Scientist: What is the target, and what are we starting from? I have these two sequences, each numbered from its first residue.
Target: MIDVKDPVFISYCESLIDKTYKILPLYEEKNVGLASNIESLVIEVFGLHRVIDKLRLSAEYVTLVSTLKALEIYIKEDVISHREIKREVFKCIGLIKKIREVAMQSGE
Starting nanobody: EVQLQASGGGLVQAGGSLRLSCAASRSLSSMELMGWYRQAPGKQRELVASIWSDGVTFYPDSVKGRFAISRDNAENTVYLQMNSLKPEDTAVYYCNTWDKGGNAFWGQGTQVTVSS

Co-folded model of the target and the binder:
């Protein structure tokens, strides 16, 4: 279980990266729960601003939540290709890594 | 469902100003986060301003001090005041909003063109 409070946020970012990567195999196997999985991730990530107030000032965070929501919609509407999903998933991972990098620099 | 209508774009000379509007079909009091994004040809969509329900704002360095986001709950409208415009600001501008439940809505874009 990931504690979303300050002391474990870097470890939590790594868990988010893992969850985000999992979108790809779920898409490839045509898992019927993929859209629900992304929806849960969006709710989880959007909710972080209520616990970690500093995220509200992060362009990477606001972009991340918006990108994940767009993926959910595209999957539900079946209007996105495998190449496009891969691109957007890696974009999200890059945003999480940037958020983690900033936290690591601040955590000294 | 929330419908967003962005307007106010146009052609303007460098150094000029424009004010964009994003009218919502439902009350802004139910919205948690509102933002403006832009996308130039061949580039990814980027955030240019955001405002939270309690008034906290964020601007990236590229527009800080030149752009101002505001909201008018009585008019259900979010504004983007753009001053000291540069050719680099040329893009299609989009607004979006998030409700408290984590649902997000996007508006149609409005073209802003800044001539040198």
């Amino acid at each position: 279980m990931i504690d979303v409070k300050d002391p474990v946020f870097i470890s939590y970012c790594e868990s988010l990266i893992d969850k985000t990567y999992k979108i790809l195999p779920l898409y490839e196997e045509k898992n019927v729960g993929l859209a629900s999985n992304i929806e849960s991730l969006v709710i989880e990530v959007f909710g972080l601003h209520r616990v970690i107030d500093k995220l509200r000032l992060s362009a990477e965070y606001v972009t991340l939540v918006s990108t994940l929501k767009a993926l959910e919609i595209y999957i539900k509407e079946d209007v996105i290709s495998h190449r496009e999903i891969k691109r957007e998933v890696f974009k999200c991972i890059g945003l999480i890594k940037k958020i983690r990098e900033v936290a690591m620099q601040s955590g000294e | 469902e929330v419908q967003l209508q962005a307007s106010g774009g146009g052609l303007v000379q460098a150094g000029g100003s424009l004010r964009l509007s994003c009218a919502a079909s439902r009350s802004l009091s139910s919205m948690e986060l509102m933002g403006w994004y832009r996308q130039a040809p061949g580039k990814q969509r980027e955030l240019v301003a955001s405002i939270w329900s309690d008034g906290v704002t964020f601007y990236p360095d590229s527009v800080k001090g030149r752009f101002a986001i505001s909201r008018d709950n009585a008019e259900n409208t979010v504004y983007l005041q753009m001053n000291s415009l540069k050719p680099e600001d040329t893009a299609v501008y989009y607004c979006n909003t998030w409700d408290k439940g984590g649902n997000a809505f996007w508006g149609q874009g409005t073209q802003v063109t800044v001539s040198s």

Colleague: The target is a four-helix bundle protein from the Bacillus cereus group, perhaps one domain of it. The site is a helical face with a greasy middle, including Val42, Phe46, Val62 and Val65. Around it sit polar and positively charged residues such as His49, Arg50, Arg56 and Lys69. All structures and verdicts here are computed, not measured, so whether any design truly binds is unknown.

Scientist: Start with D54E in CDR2. The binder's Asp54 forms a salt bridge with the target's Arg56. What does one extra carbon do?

Colleague: The candidate is level with the running best by the score, so the starting design stands. Glu54 keeps the salt bridge with Arg56. Both side chains are acidic, which probably explains the tie.

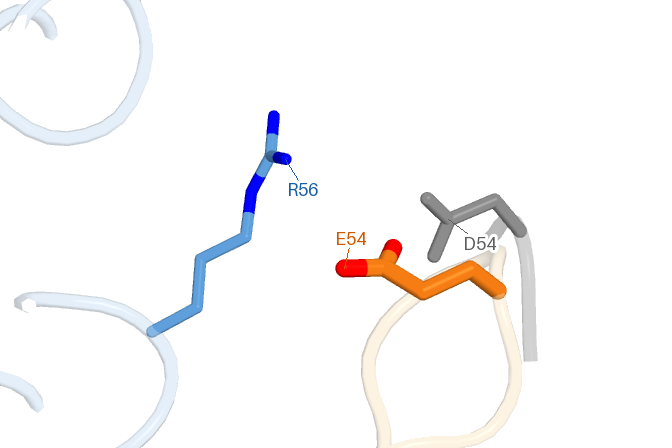
Close-up of D54E, with the old side chain gray, the new one orange and the target's Arg56 blue. In every panel, a dashed line is a polar contact in that particular model; the text follows the consensus of the predictions, so the two can differ.

Scientist: Next, W98H in CDR3. The binder's Trp98 packs against the target's Val42, Phe46, Val65 and Lys69. Can a smaller ring do that job?

Colleague: By the score, neither version comes out ahead, and Trp98 stays. His98 still packs on Phe46 and Val65 and adds Ser66, but leaves Val42 and Lys69. Remaining aromatic may be enough here.

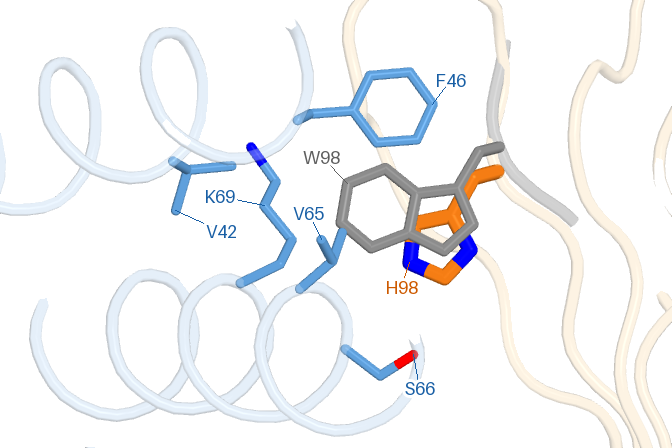
Close-up of W98H, with the target's Val42, Phe46, Val65, Ser66 and Lys69.

Scientist: Now two swaps together, W52L and N103E. The binder's Trp52 packs on the target's Phe46, His49, Arg56 and Tyr61, and its side chain hydrogen-bonds to the backbone of Arg56. Asn103 has no steady contact. How does the pair do?

Colleague: This candidate is inferior by the score and is dropped. The model gives no pose reliable enough to read new contacts from. Leu lacks Trp's aromatic ring and its hydrogen-bonding group, a plausible cause, but the pair doesn't show which swap is to blame.

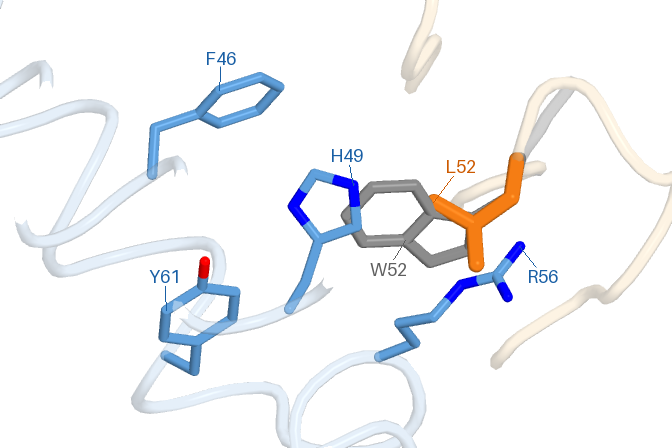
Close-up of W52L laid onto the earlier design's pose, with the target's Phe46, His49, Arg56 and Tyr61.

Scientist: Then take position 52 alone, with W52H. The same Trp52 contacts are at stake, but His is aromatic and can hydrogen-bond. Does that rescue it?

Colleague: Far inferior by the score, so Trp52 remains. Again the predicted pose is too uncertain to say what His52 touches. His is much smaller than Trp and may cover too little of this surface.

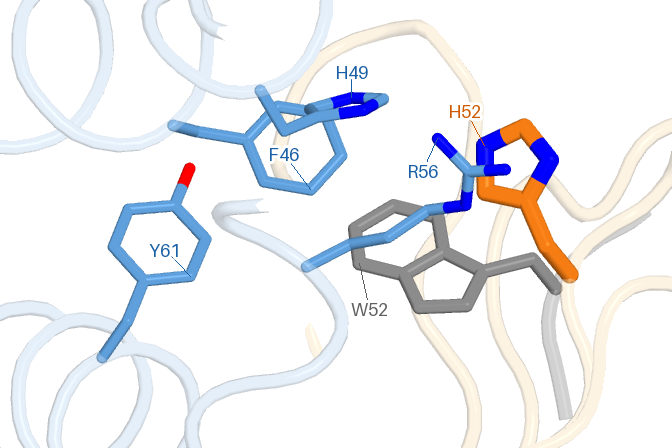
Close-up of W52H, with the target's Phe46, His49, Arg56 and Tyr61.

Scientist: What about F58M, also in CDR2? The binder's Phe58 packs only on the target's Ala59.

Colleague: It is far superior by the score, and Met58 enters the running best. Met58 packs on the target's Leu57, Ser58, Ala59 and Val62. Nearby, the binder's Val56 now packs on Arg56, while Trp52 gives up Phe46. Met is flexible as well as greasy, which may help it follow this stretch.

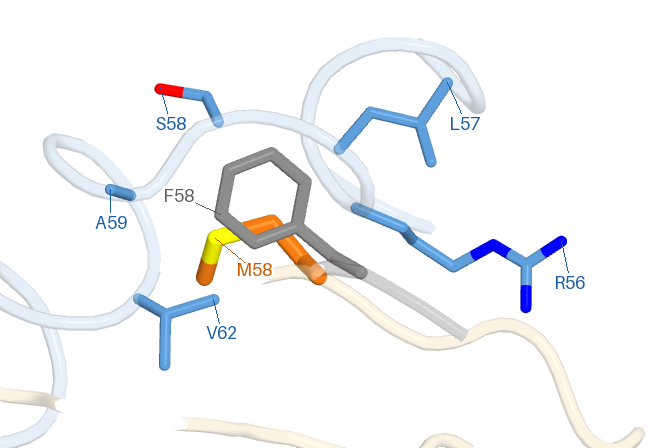
Close-up of F58M, with the target's Arg56, Leu57, Ser58, Ala59 and Val62.

Scientist: On that background, consider L33I, D54F and N103D. The binder's Leu33 lies lightly against the target's Phe46 and Val62, Asp54 holds its salt bridge with Arg56, and Asn103 grazes Lys69. Where does the trio land?

Colleague: It lands far inferior by the score, and none of the three is kept. No trustworthy pose emerges, so the new contacts are unknown. Phe54 cannot carry the negative charge that paired with Arg56, a likely cost, though the trio doesn't isolate it.

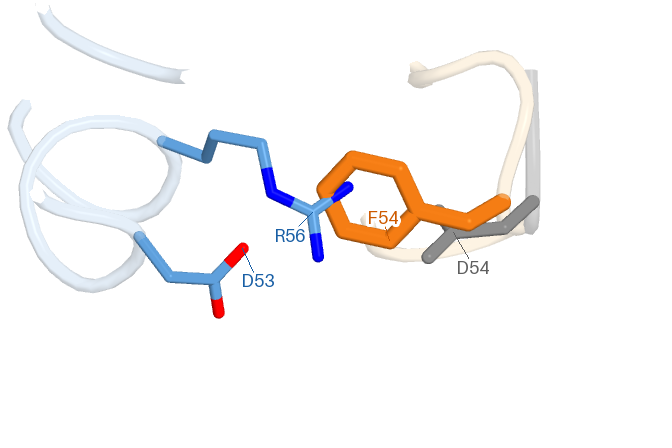
Close-up of D54F laid onto the earlier design's pose, with the target's Asp53 and Arg56.

Scientist: E32Y is in CDR1. The binder's Glu32 packs on the target's Phe46, hydrogen-bonds to His49 and forms a salt bridge with Arg50. Is the charge needed?

Colleague: Apparently not: the two are level by the score, and Glu32 is retained. Tyr32 keeps Phe46 and the hydrogen bond to His49, and also packs on His49, but the salt bridge is gone. The added aromatic packing may offset the lost charge.

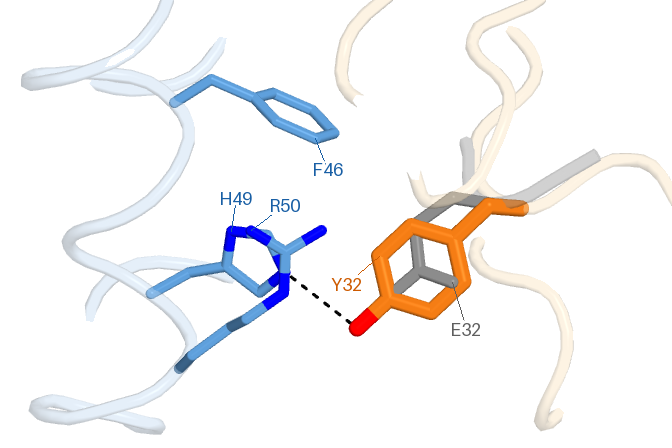
Close-up of E32Y, with the target's Phe46, His49 and Arg50.

Scientist: Try E32T, W52Q and N103F together. Glu32 has the contacts just described. Trp52 packs on the target's His49, Arg56 and Tyr61 and bonds to the Arg56 backbone, while Asn103 only grazes Lys69.

Colleague: The score calls this candidate inferior, and the running best is unchanged. The binder is predicted to sit differently. Thr32 packs on Val65 and Ser66, with a backbone hydrogen bond to Ser66. Gln52 packs on Ala70 and hydrogen-bonds to Thr67, Glu88 and Lys91, and Phe103 finds nothing steady. Losing Trp52's aromatic surface may contribute, but the swaps can't be separated.

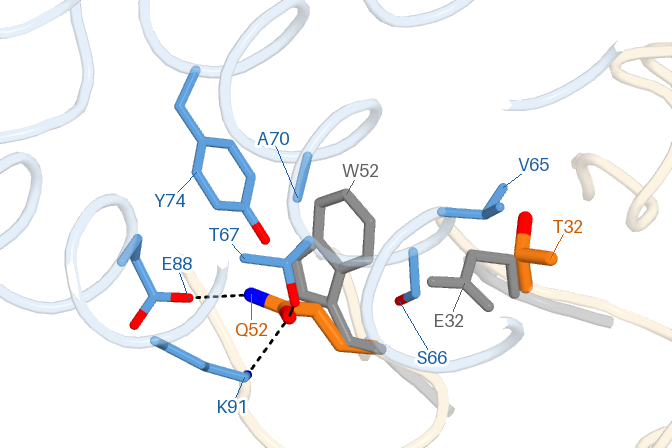
Close-up of W52Q and E32T, the old binder laid onto the new pose, with the target's Val65, Ser66, Thr67, Ala70, Tyr74, Glu88 and Lys91.

Scientist: D54Y comes by itself. Asp54 still has its salt bridge with the target's Arg56. Could a ring and a hydroxyl replace it?

Colleague: No, the swap is far inferior by the score, and Asp54 stays. Tyr54 does pack on Arg56 and hydrogen-bond to it, but the binder's Val56 loses its own packing there. With only this residue changed, the missing negative charge is the likeliest explanation.

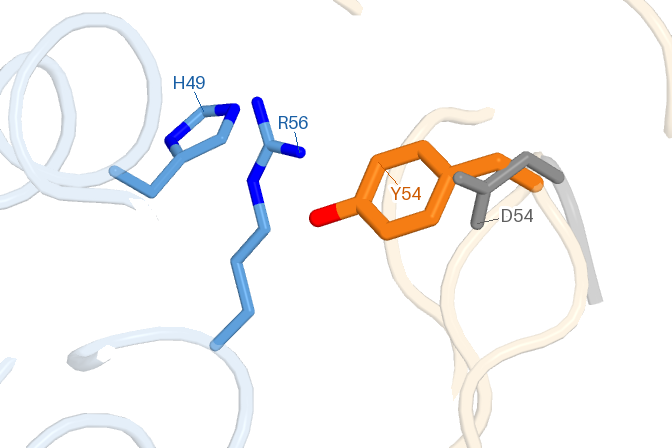
Close-up of D54Y, with the target's His49 and Arg56.

Scientist: T57I, then. The binder's Thr57 makes only slight contact with the target's Leu57. Does a greasier side chain gain anything?

Colleague: Nothing the score can see: the candidate is level, and Thr57 is kept. Ile57 touches Leu57 just as lightly. Val56 picks up packing on Leu57 while Met58 drops Ser58. A position this peripheral probably has little influence.

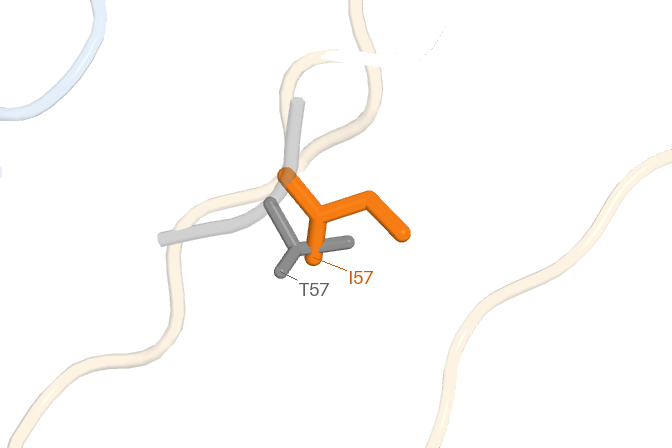
Close-up of T57I, where no target residue is close enough to be drawn.

Scientist: Here are V56F and A104R. The binder's Val56 packs on the target's Arg56, and Ala104 in CDR3 packs on Lys69. Does more reach help?

Colleague: The pair is far inferior by the score, so neither swap is carried forward. Phe56 packs on Arg56 and Leu57. Arg104 packs on Lys69 and hydrogen-bonds to Ser66, including its backbone, while the binder's Tyr37 loses both its packing and its hydrogen bond at Ser66. Putting Arg beside Lys69 sets like charges together, which may hurt, but Phe56 could share the blame.

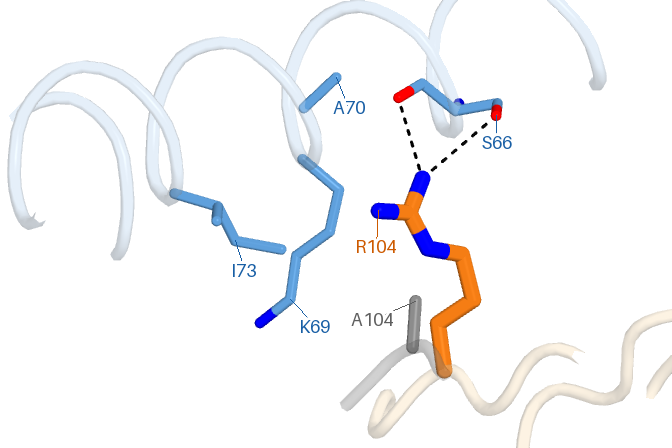
Close-up of A104R, with the target's Ser66, Lys69, Ala70 and Ile73.

Scientist: G101E, also in CDR3: the binder's Gly101 just brushes the target's Ile43. What does a negative charge do there?

Colleague: Very little; the score puts it level, and Gly101 remains. Glu101 has no steady target contact. With so little touching before or after, a neutral result is unsurprising.

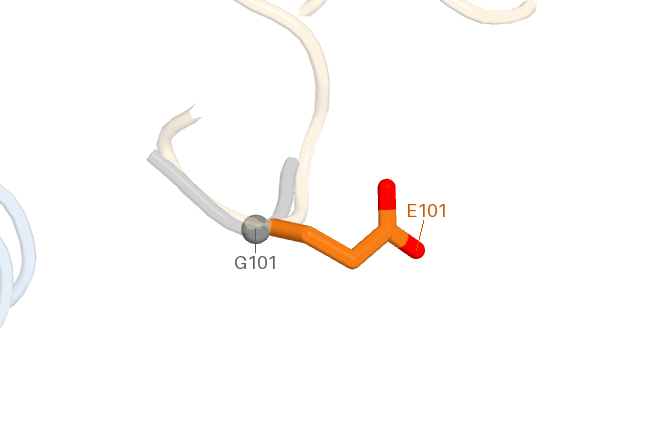
Close-up of G101E, where no target residue is close enough to be drawn.

Scientist: Take S50N, W98F and N103G. The binder's Ser50 lightly meets the target's Val62, Trp98 packs on Val42, Phe46, Val65 and Lys69, and Asn103 grazes Lys69.

Colleague: Level again by the score, so the running best keeps all its residues. Asn50 packs on Val62. Phe98 holds Phe46, Val65 and Lys69 and trades Val42 for Ser66, while Gly103 still grazes Lys69. Trp52 also regains Phe46. Phe98 is still aromatic, as His98 was, which may be why the change is tolerated.

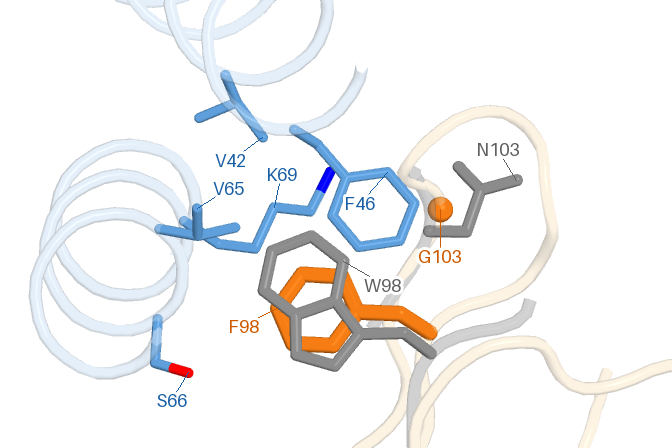
Close-up of W98F and N103G, with the target's Val42, Phe46, Val65, Ser66 and Lys69.

Scientist: Now W98F with G102A. Trp98's contacts are as before, and the binder's Gly102 lies lightly against the target's Val42, Phe46 and Lys69.

Colleague: This one is superior by the score, and both swaps join Met58 in the running best. Phe98 packs as it did in the previous candidate. Ala102 packs on Ile43 and Phe46, and its backbone hydrogen-bonds to Lys69. The binder's Leu33 and Trp52 also pack on Phe46. Ala's small greasy side chain may suit this spot, though G102A was not tried alone.

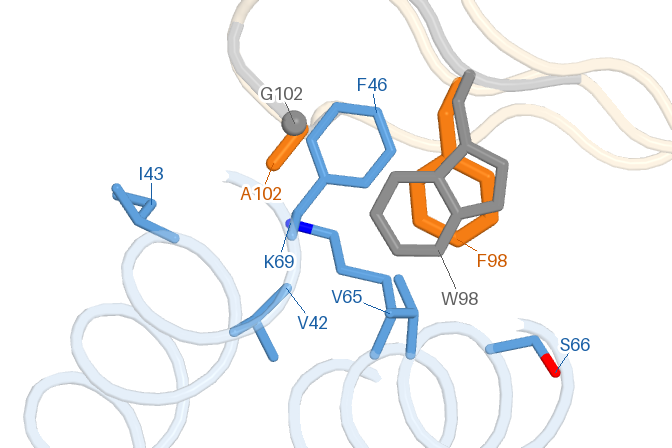
Close-up of W98F and G102A, with the target's Val42, Ile43, Phe46, Val65, Ser66 and Lys69.

Scientist: Next come V56Y, K100I and A102V. Val56 packs on the target's Arg56, Lys100's backbone hydrogen-bonds to Arg50, and Ala102 has the contacts you just gave. Is larger better?

Colleague: Not in this combination, which is far inferior by the score and goes no further. Tyr56 packs on Arg56 and Leu57, but Ile100 has no steady contact and Val102 only skims Lys69. Glu32 loses its packing on His49, and Met58 loses Ser58. Added bulk may disturb the fit, but the three swaps can't be told apart.

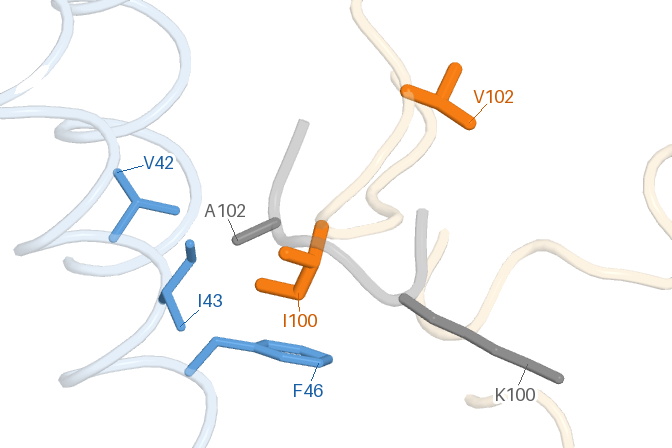
Close-up of A102V and K100I, the old binder laid onto the new pose, with the target's Val42, Ile43 and Phe46.

Scientist: M31F, V56A and M58S form another trio. The binder's Met31 has no steady contact, Val56 packs on the target's Arg56, and Met58 packs on Leu57, Ser58, Ala59 and Val62.

Colleague: The trio is superior by the score, and all three swaps are adopted. Phe31 still touches nothing steadily, Ala56 still packs on Arg56, and Ser58 keeps all of Met58's partners except Val62. Ser50 and Trp52 now pack on Val62, and Asp54 packs on Arg56. In exchange, Glu32 loses its packing on Phe46 and His49, and Ala102 loses Ile43. Smaller side chains at 56 and 58 may give their neighbors room, but no single swap earns the credit.

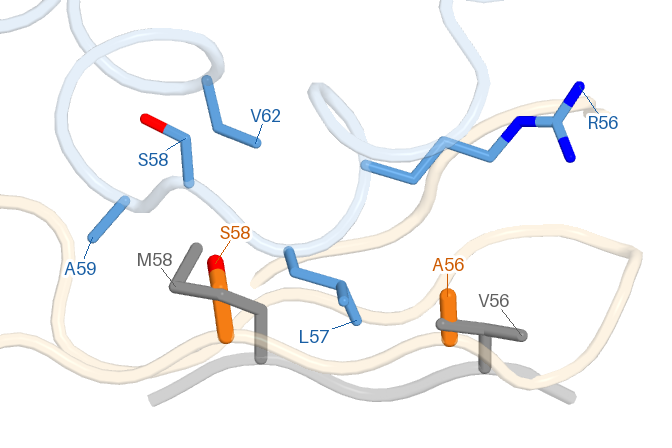
Close-up of M58S and V56A, with the target's Arg56, Leu57, Ser58, Ala59 and Val62.

Scientist: Then W52Y with K100R. Trp52 packs on the target's Phe46, His49, Arg56, Tyr61 and Val62 and bonds to the Arg56 backbone. Lys100 offers its backbone to Arg50.

Colleague: The score has them level, so Trp52 and Lys100 stay. Tyr52 packs only on His49 and Arg56, while Arg100 keeps the backbone hydrogen bond. Glu32 regains packing on Phe46 and His49, but Asp54 loses its packing on Arg56 and the binder's Ser58 loses Ala59. Tyr is still a large aromatic, which may be why it is tolerated.

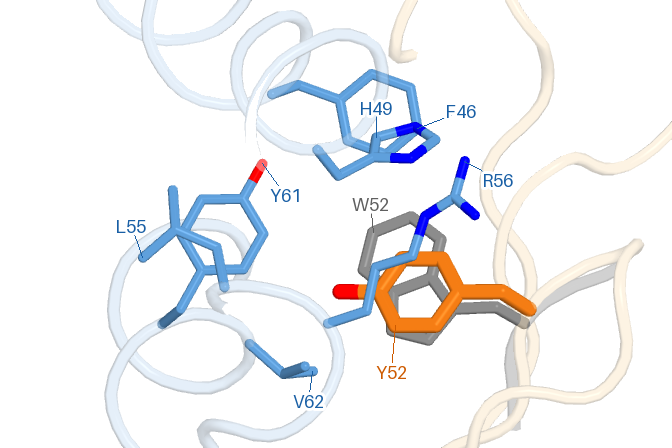
Close-up of W52Y, with the target's Phe46, His49, Leu55, Arg56, Tyr61 and Val62.

Scientist: So which design is best overall?

Colleague: The one carrying M31F, V56A, M58S, W98F and G102A, with position 58 having gone from Phe through Met to Ser. It is far superior to the starting design by the score.
Final design: EVQLQASGGGLVQAGGSLRLSCAASRSLSSFELMGWYRQAPGKQRELVASIWSDGATSYPDSVKGRFAISRDNAENTVYLQMNSLKPEDTAVYYCNTFDKGANAFWGQGTQVTVSS

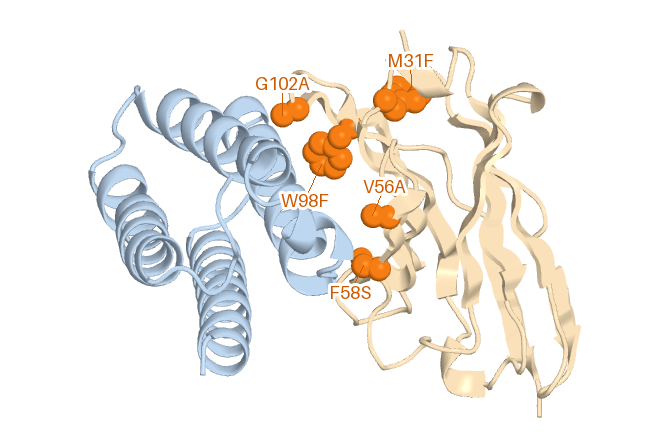
The whole final complex, target pale blue and binder pale orange, with the side chains that differ from the start as orange spheres.

Scientist: What does this target want from a binder?

Colleague: The predictions favor an acid at position 54, facing the target's Arg56: Glu matches Asp, while Tyr alone is far inferior. At 52 they favor a large aromatic over the greasy middle. Trp serves best as a default, Tyr holds level alongside K100R, and His fails alone. Position 98 tolerates Trp, His or Phe, all aromatic, against Phe46 and Val65.

Scientist: And the smaller positions?

Colleague: At 58, Met clearly beats Phe, and Ser appears in a superior trio. Ala at 56 and 102 also arrives in superior combinations, whereas the larger residues tried there come only in far inferior ones. That favors keeping both small, without proving it. Position 32 can use either Glu's charge or Tyr's ring near His49. Positions 57 and 101 seem to matter little. I would avoid losing the acid at 54, shrinking the aromatic at 52, or placing a positive charge at 104 beside Lys69, though that last warning rests on a paired swap.